# Mutating a nanobody against a Microbacterium Htaa domain

The target is an Htaa domain-containing protein from an unclassified Microbacterium, and the sequence used may be just one domain of it. The binder is a 119-residue nanobody (VHH), with both chains numbered sequentially. All structures and binding outcomes described here were computed, not measured.

Target sequence: MTRGLTWGLKRSFRDYVAGIDDGRETADGGARIDGAGFFFPLAHEGEVVRFSGRVALSAYSGLLELRIEDPWVEREGEGWVLTILDPTSRSQPRARLPLCVLTETDSADDGDDGRGFRTLETRLAPSGARLFDGVYVPGSLLDPVRFVGVQPPSEIAAATRG

Starting nanobody: EVQLVESGGGVVQPGGSLRLSCAASGSTFGMIAMAWYRQAPGKQRELVALINAAGRTKSADSVKGRFTISRVNAKDTVYLQMNSLRPEDTALYYCYMPKATEDGILKYWGQGTLVTVSS

Modelled complex:
């Protein structure tokens, strides 16, 4: 079982891009695209859980463009933030951009753990909304992320302190 | 619900100019883009020009330098300024707006406005 993060982004948006004449999705750096969505392999497990790889969506000769590179997940308050390499950063090292806020799902009082899969509700962060050029606003619901063979940071941190 | 209403079409001599307007009645919140398409007799509908929510634009190569798409600050009206018109620009021009909603992408089309370029 390959450990990583699966994410559908937003199914309706991906379907729309696929319907555009020059619409395409590409993956590299170990990331994959299949019927279930995007997959980013696990790179490092720690206080920040790091995934690697790059997925890009494009259409309209580049007027529609979205790049998700090296998603990392870290604890923030009662939830988590998913960050990516900022596609506009020219700094070294490249800056990270908070893309999404992650929270427990609707039956999350008990959580869904112990089976090697964990699904979190995913909403667009303010800085992530800029990447969508106003198509989705901050707080917009996206497809949930799913952790495969790894837990989000606070689950691991709480267990090791024990 | 959004309705798109085009206006500004007509008959013009080669080398002339026209300005098309597309007014949206209803909310444009969540729009991916607003675009002009055209369809000449016997041809497939083709993209002419597109403006995204951030105001960036793209035009088809066949109209580059001659046609300019723009949007009013209220974001409910889009224009196509067409200069140096040629007979091959004769077509029915449609306004198009794909709009993201919580449940999917809705695709709105206007009824079209006819542009005829003839000597």

The site on the target comprises helical residues S12, F13 and Y16, strand residue L64, and loop residues K10, Y60, L63, D133, V135, Y136 and V137.

In the starting model, F29 of the nanobody's CDR1 rested on target V137, and I32 on target Y16 and V135. In CDR2, L50 met target Y60 and L63, and K58 met target S61 and L63. Binder N52 and R56 hydrogen-bonded to the L63 backbone, with R56 also lying against that residue and forming a salt bridge to target D133. In CDR3, P98 contacted target Y16, A100 target Y136, and I105 target S12 and Y16, while the backbone of E102 hydrogen-bonded to target K10.

Each variant was made from the current lead, the best design up to that point.

## P98L

Versus the starting design, P98L was predicted to bind far worse. The CDR3 proline had sat against target Y16, but with leucine the nanobody could not be placed reliably. The longer side chain may have lacked room, or the loop may have missed proline's rigidity. The mutation was discarded.

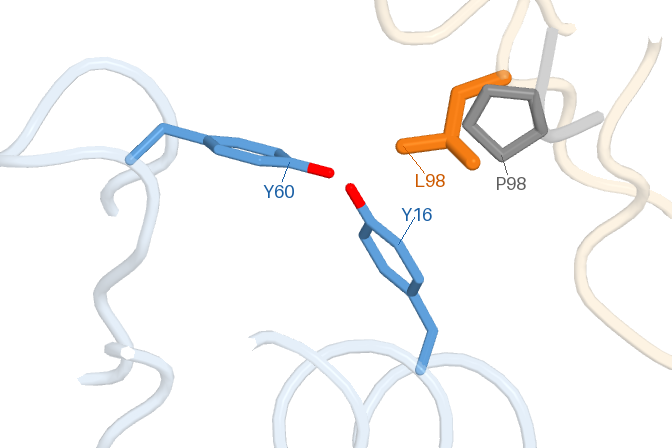
P98L near target Y16 and Y60, with the old side chain in gray, the new one in orange and target residues in blue. Only one of the repeated predictions is pictured each time, with dashes for its possible hydrogen bonds; a bond that most other predictions lack is treated as absent in the text.

## G104E

With G104E in place, the target was predicted to be engaged better than by the current lead. Glycine and glutamate both only grazed target S12, so direct contacts did not explain the gain. Glutamate may have restrained CDR3 or supplied a favorable charge near the site. This variant became the lead.

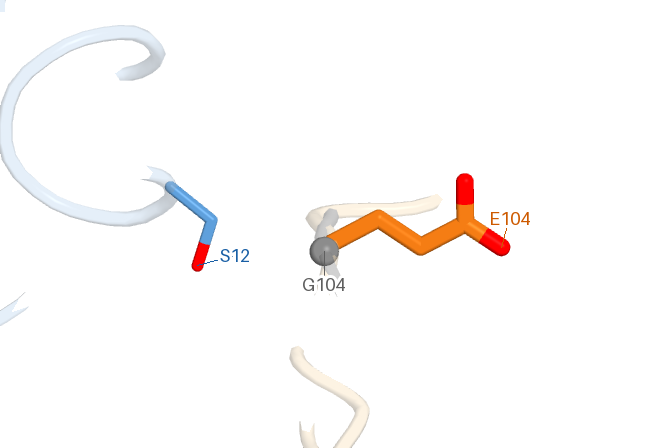
G104E beside target S12.

## I32M/E104Y

I32M/E104Y was classed as strongly affinity-reducing in the predictions. Binder I32 had nestled against target Y16 and V135, whereas methionine merely brushed V135. Tyrosine at 104 stayed as marginal to target S12 as glutamate had been. Lost hydrophobic packing was a plausible cause, but removal of the glutamate could also have contributed. Neither mutation was kept.

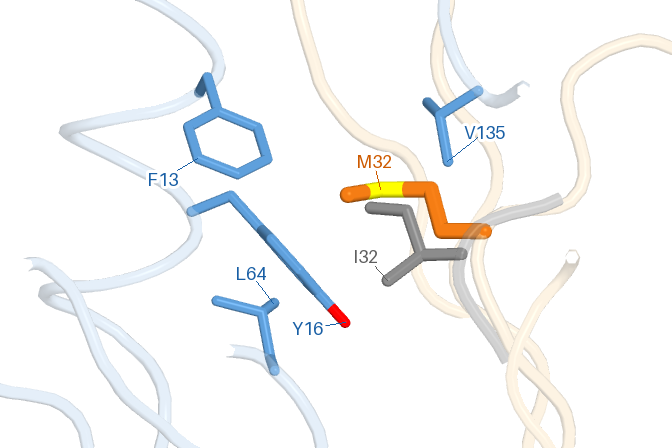
I32M among target F13, Y16, L64 and V135.

## I32V/A100Y

When I32V/A100Y was modeled, it appeared to impair binding severely. No dependable complex emerged to compare with the earlier contacts of I32 with target Y16 and V135, or of A100 with target Y136. Valine might have underfilled its space and tyrosine overfilled its own, but the two effects could not be separated. The lead was unchanged.

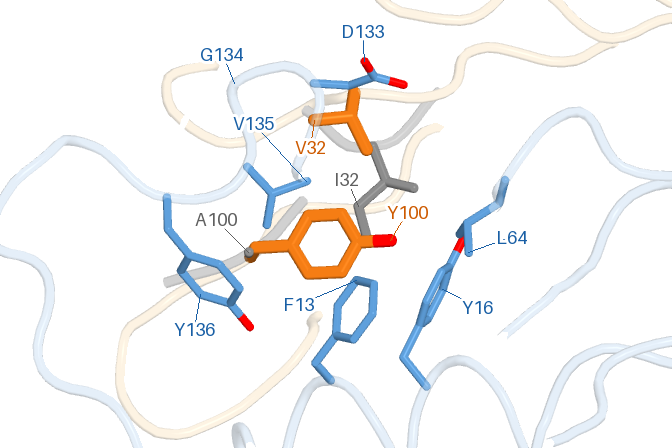
A100Y and I32V with target F13, Y16, L64 and D133 through Y136.

## Y96R/I105F

Compared with the current lead, Y96R/I105F was expected to bind much more weakly. Binder Y96 had lightly touched target Y16 and Y60, and I105 had lain against target S12 and Y16. The variant's placement was too uncertain to interpret. Either a positive charge near the aromatic residues or a bulky ring against the helix could have been responsible, and both were dropped.

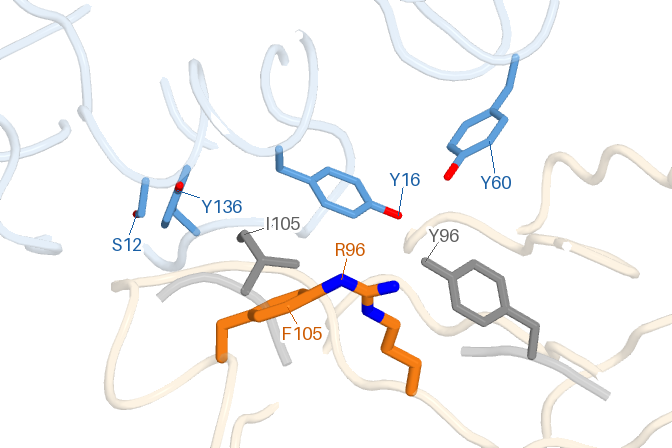
I105F and Y96R with target S12, Y16, Y60 and Y136.

## I32L

With I32L, predicted engagement of the target was poorer than with the current lead. Leucine preserved the contacts with target Y16 and V135 and also reached F13, so the contacts alone did not account for the decline. The two side chains are equal in size but branch at different carbons, suggesting that shape mattered here beyond hydrophobicity. Isoleucine stayed.

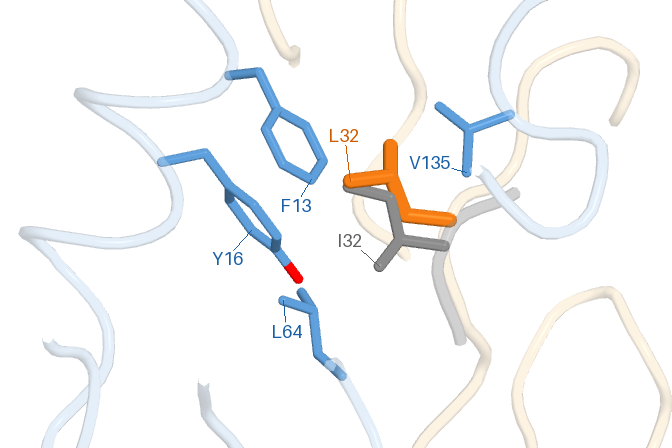
I32L surrounded by target F13, Y16, L64 and V135.

## P98I/T101L

The predictions marked P98I/T101L as sharply affinity-reducing. Isoleucine still met target Y16, but leucine at 101 gave up threonine's faint contact with target Y136. Binder K107, which in the lead leaned on Y16, also lost that contact. Together with P98L, this suggested that bulk at 98 disturbed CDR3, although T101L may have shared the blame. The pair was rejected.

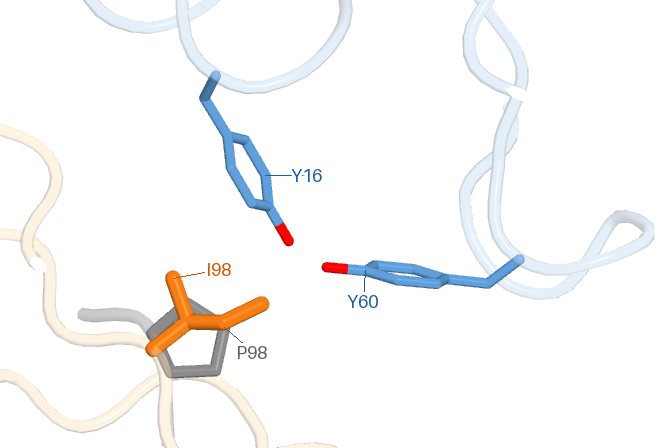
P98I near target Y16 and Y60.

## T57Y/A100L

In the model, T57Y/A100L appeared to weaken binding greatly. Position 57 in CDR2 only skimmed target L63 with either residue. Leucine at 100 added target V135 to alanine's contact with Y136, but binder K107 came away from target Y16. A larger residue at 100 may have displaced CDR3, though an effect of T57Y could not be excluded. Neither was retained.

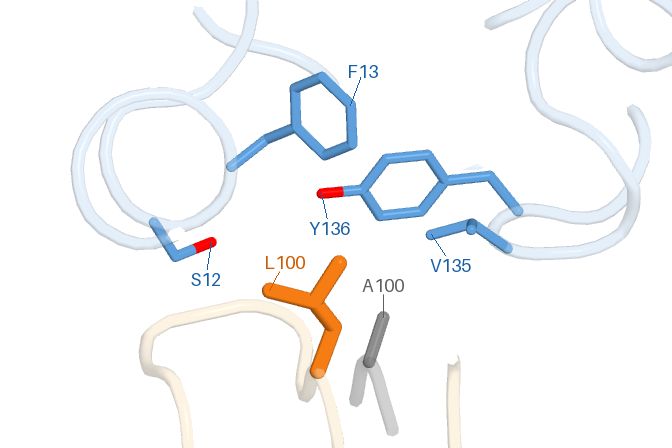
A100L with target S12, F13, V135 and Y136.

## K58L/I105V

Versus the current lead, K58L/I105V was predicted to bind better. Lysine 58 had lain against target S61 and L63, while leucine settled against Y60 and L63, a nonpolar surface that plausibly suited it better than a charged residue. Valine at 105 held on to target Y16 but not S12. Neither mutation was tested alone, and both joined G104E in the new lead.

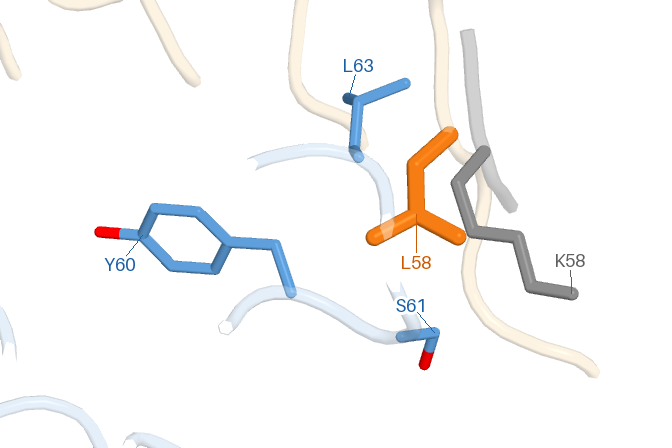
K58L beside target Y60, S61 and L63.

## L50F

With L50F in place, the target was predicted to be engaged far less well. In the current lead, binder L50 contacted target Y60. Phenylalanine reached both Y60 and L63, and binder L58 gained a contact with target S61. These additions did not explain the loss, but the rigid ring may have crowded a patch that leucine already filled. Leucine was kept.

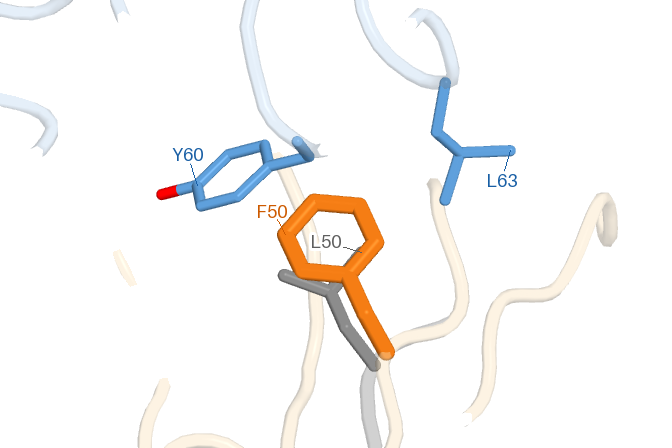
L50F next to target Y60 and L63.

## T101A

T101A was computed to be roughly affinity-neutral. The CDR3 threonine had only glanced against target Y136, and alanine made no persistent contact. The threonine's hydroxyl and methyl groups therefore seemed to contribute little. With no clear gain, the lead remained as it was.

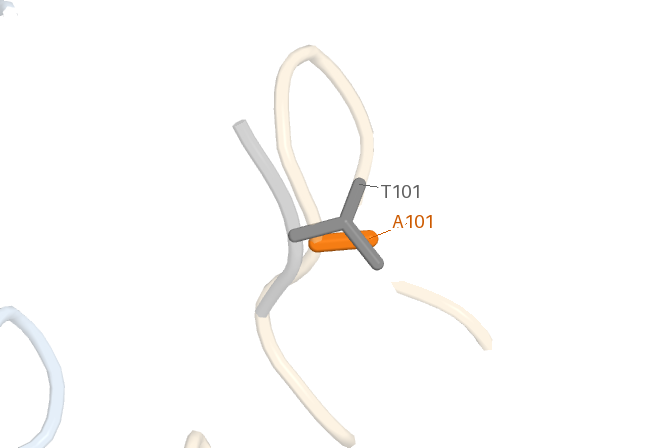
T101A, with no target residue near enough to be drawn.

## F29W/G30L

The modeled effect of F29W/G30L was to impair binding. Tryptophan failed to maintain phenylalanine's contact with target V137. Leucine at 30 only brushed target G134 and V135, little more than glycine's light touch on V135, and binder K107 lost target Y16. Added bulk or the loss of a flexible glycine may have reshaped CDR1. Both mutations were set aside.

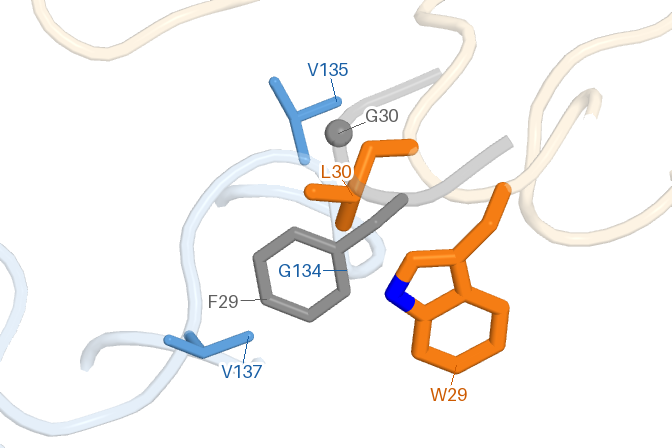
G30L and F29W near target G134, V135 and V137.

## R56D

Relative to the current lead, R56D was expected to bind about equally well. Arginine's initial salt bridge to target D133 and hydrogen bond to L63 were no longer evident in the lead. Only its contact with L63 remained, and aspartate made that too. This may explain why a charge reversal mattered so little. The mutation was not adopted.

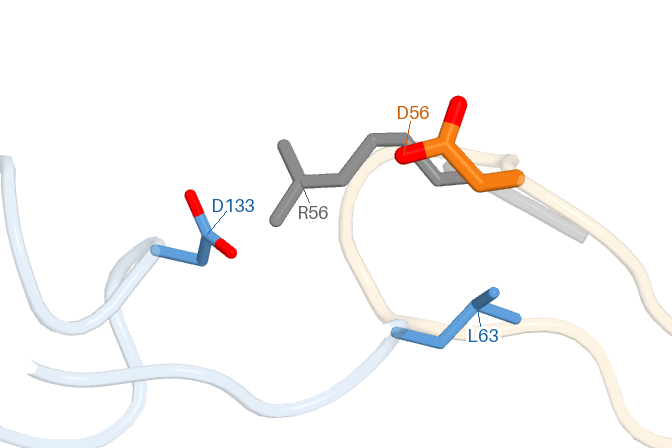
R56D near target L63 and D133.

## R56L/E104R

With R56L/E104R, computed engagement of the target fell far below that of the current lead. The contacts were essentially unchanged, with 56 against target L63 and 104 at the fringe of target S12. Since 56 had tolerated aspartate and glutamate had helped at 104, E104R was the likelier cause, perhaps through repulsion from target K10. A penalty from R56L remained possible, and neither was kept.

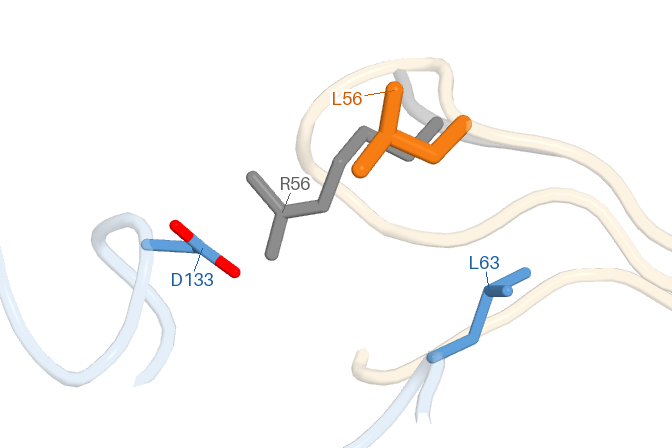
R56L near target L63 and D133.

## Y96S/P98R

Y96S/P98R came out as strongly affinity-reducing in the predictions. Serine lost tyrosine's light contacts with target Y16 and Y60, while arginine at 98 still met Y16. Elsewhere, binder L47 gained target Y60, but F29 left target V137, K107 left target Y16, and N52 lost its hydrogen bond to the target L63 backbone. Changes across all three CDRs suggested that the whole nanobody had shifted. The variant was discarded.

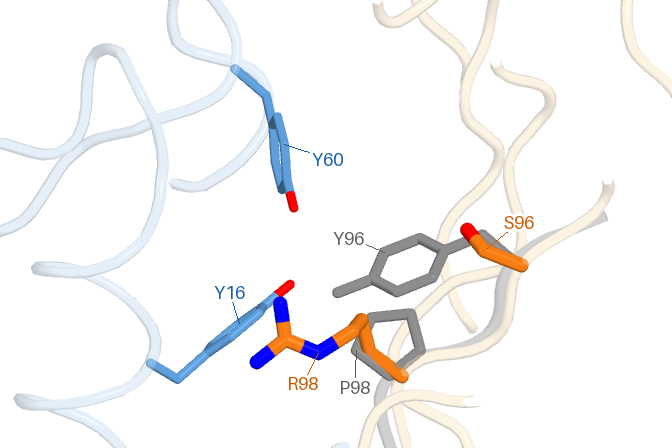
P98R and Y96S with target Y16 and Y60.

## F29R/P98A

When modeled, F29R/P98A appeared to enhance binding. Arginine only grazed target V137, where phenylalanine had made firmer contact. Alanine preserved the contact with target Y16, and binder V105 now also reached target S12. A small residue at 98 may have let CDR3 settle against the helix, consistent with the poor showing of larger ones. Credit could not be divided between the mutations, and both entered the lead.

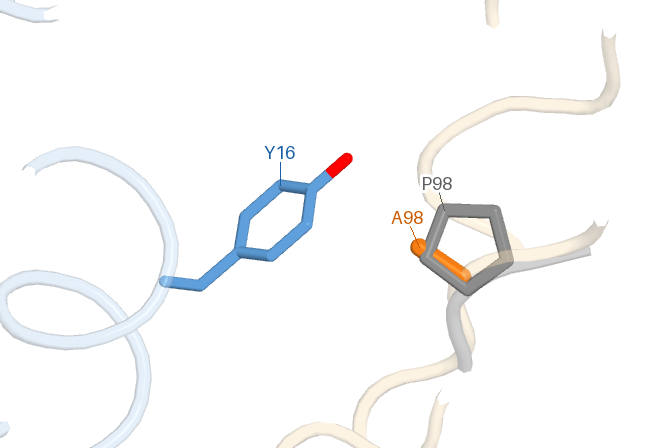
P98A against target Y16.

## I32V/L50A

Versus the current lead, I32V/L50A was predicted to bind worse. Binder I32 by then contacted target F13, Y16 and V135, and valine exchanged F13 for L64. Alanine at 50 lost target Y60 and only skimmed L63. Trimming both side chains probably left the hydrophobic surfaces less well covered, though their separate effects were unknown. The lead was retained.

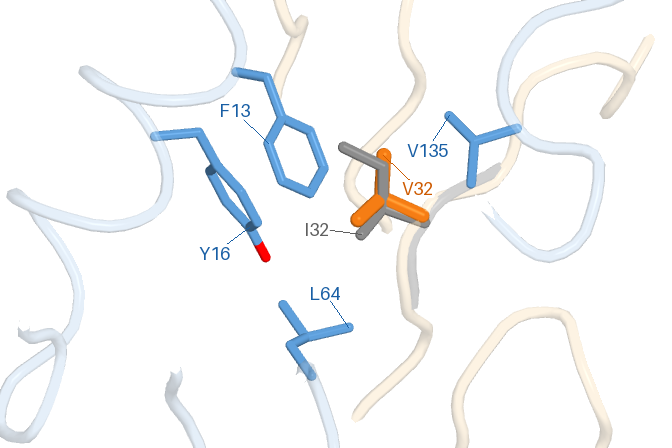
I32V among target F13, Y16, L64 and V135.

## The final design

The best design carried F29R/K58L/P98A/G104E/I105V. It was predicted to bind far better than the starting nanobody, and its interface was modeled with confidence.

Final sequence: EVQLVESGGGVVQPGGSLRLSCAASGSTRGMIAMAWYRQAPGKQRELVALINAAGRTLSADSVKGRFTISRVNAKDTVYLQMNSLRPEDTALYYCYMAKATEDEVLKYWGQGTLVTVSS

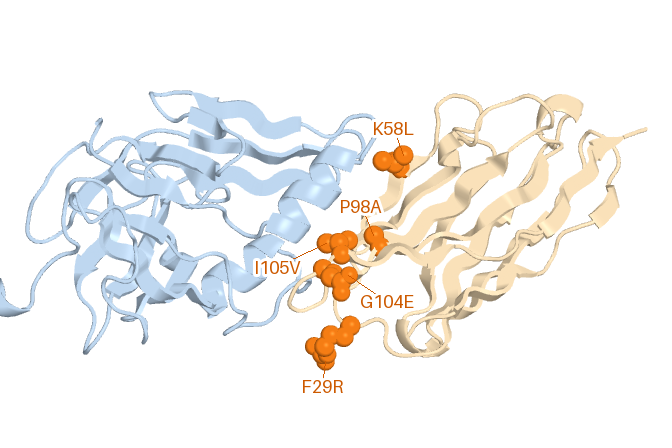
The final complex, with the target in pale blue, the binder in pale orange and side chains that differ from the start as orange spheres.

## What the predictions favor against this target

The predictions favor closely fitting, modestly sized hydrophobic residues on two patches. Around target Y16, binder I32 also covered F13 and V135, supported by A98, V105 (which also met S12) and K107. Isoleucine was preferred at 32, and alanine or proline at 98. On the patch formed by target Y60 and L63, the favored arrangement was leucine at both 50 and 58.

Around these patches, the final model placed binder A100 against target Y136 and A54 against target D133. It also preserved hydrogen bonds from N52 to the target L63 backbone and from the E102 backbone to target K10. Glutamate was favored at 104 despite minimal contact. Positions 56 and 101 accepted aspartate and alanine respectively, and 29 did not need to be aromatic, at least alongside P98A.

The predictions argue against large residues at 98, phenylalanine at 50 and leucine at 32. Enlarging 30, 100 or 105, replacing Y96 or E104, and shrinking 32 or 50 also look unfavorable, although that evidence came only from paired mutations. Extra contacts repeatedly accompanied weaker predicted binding, so fit appears to matter more here than added bulk.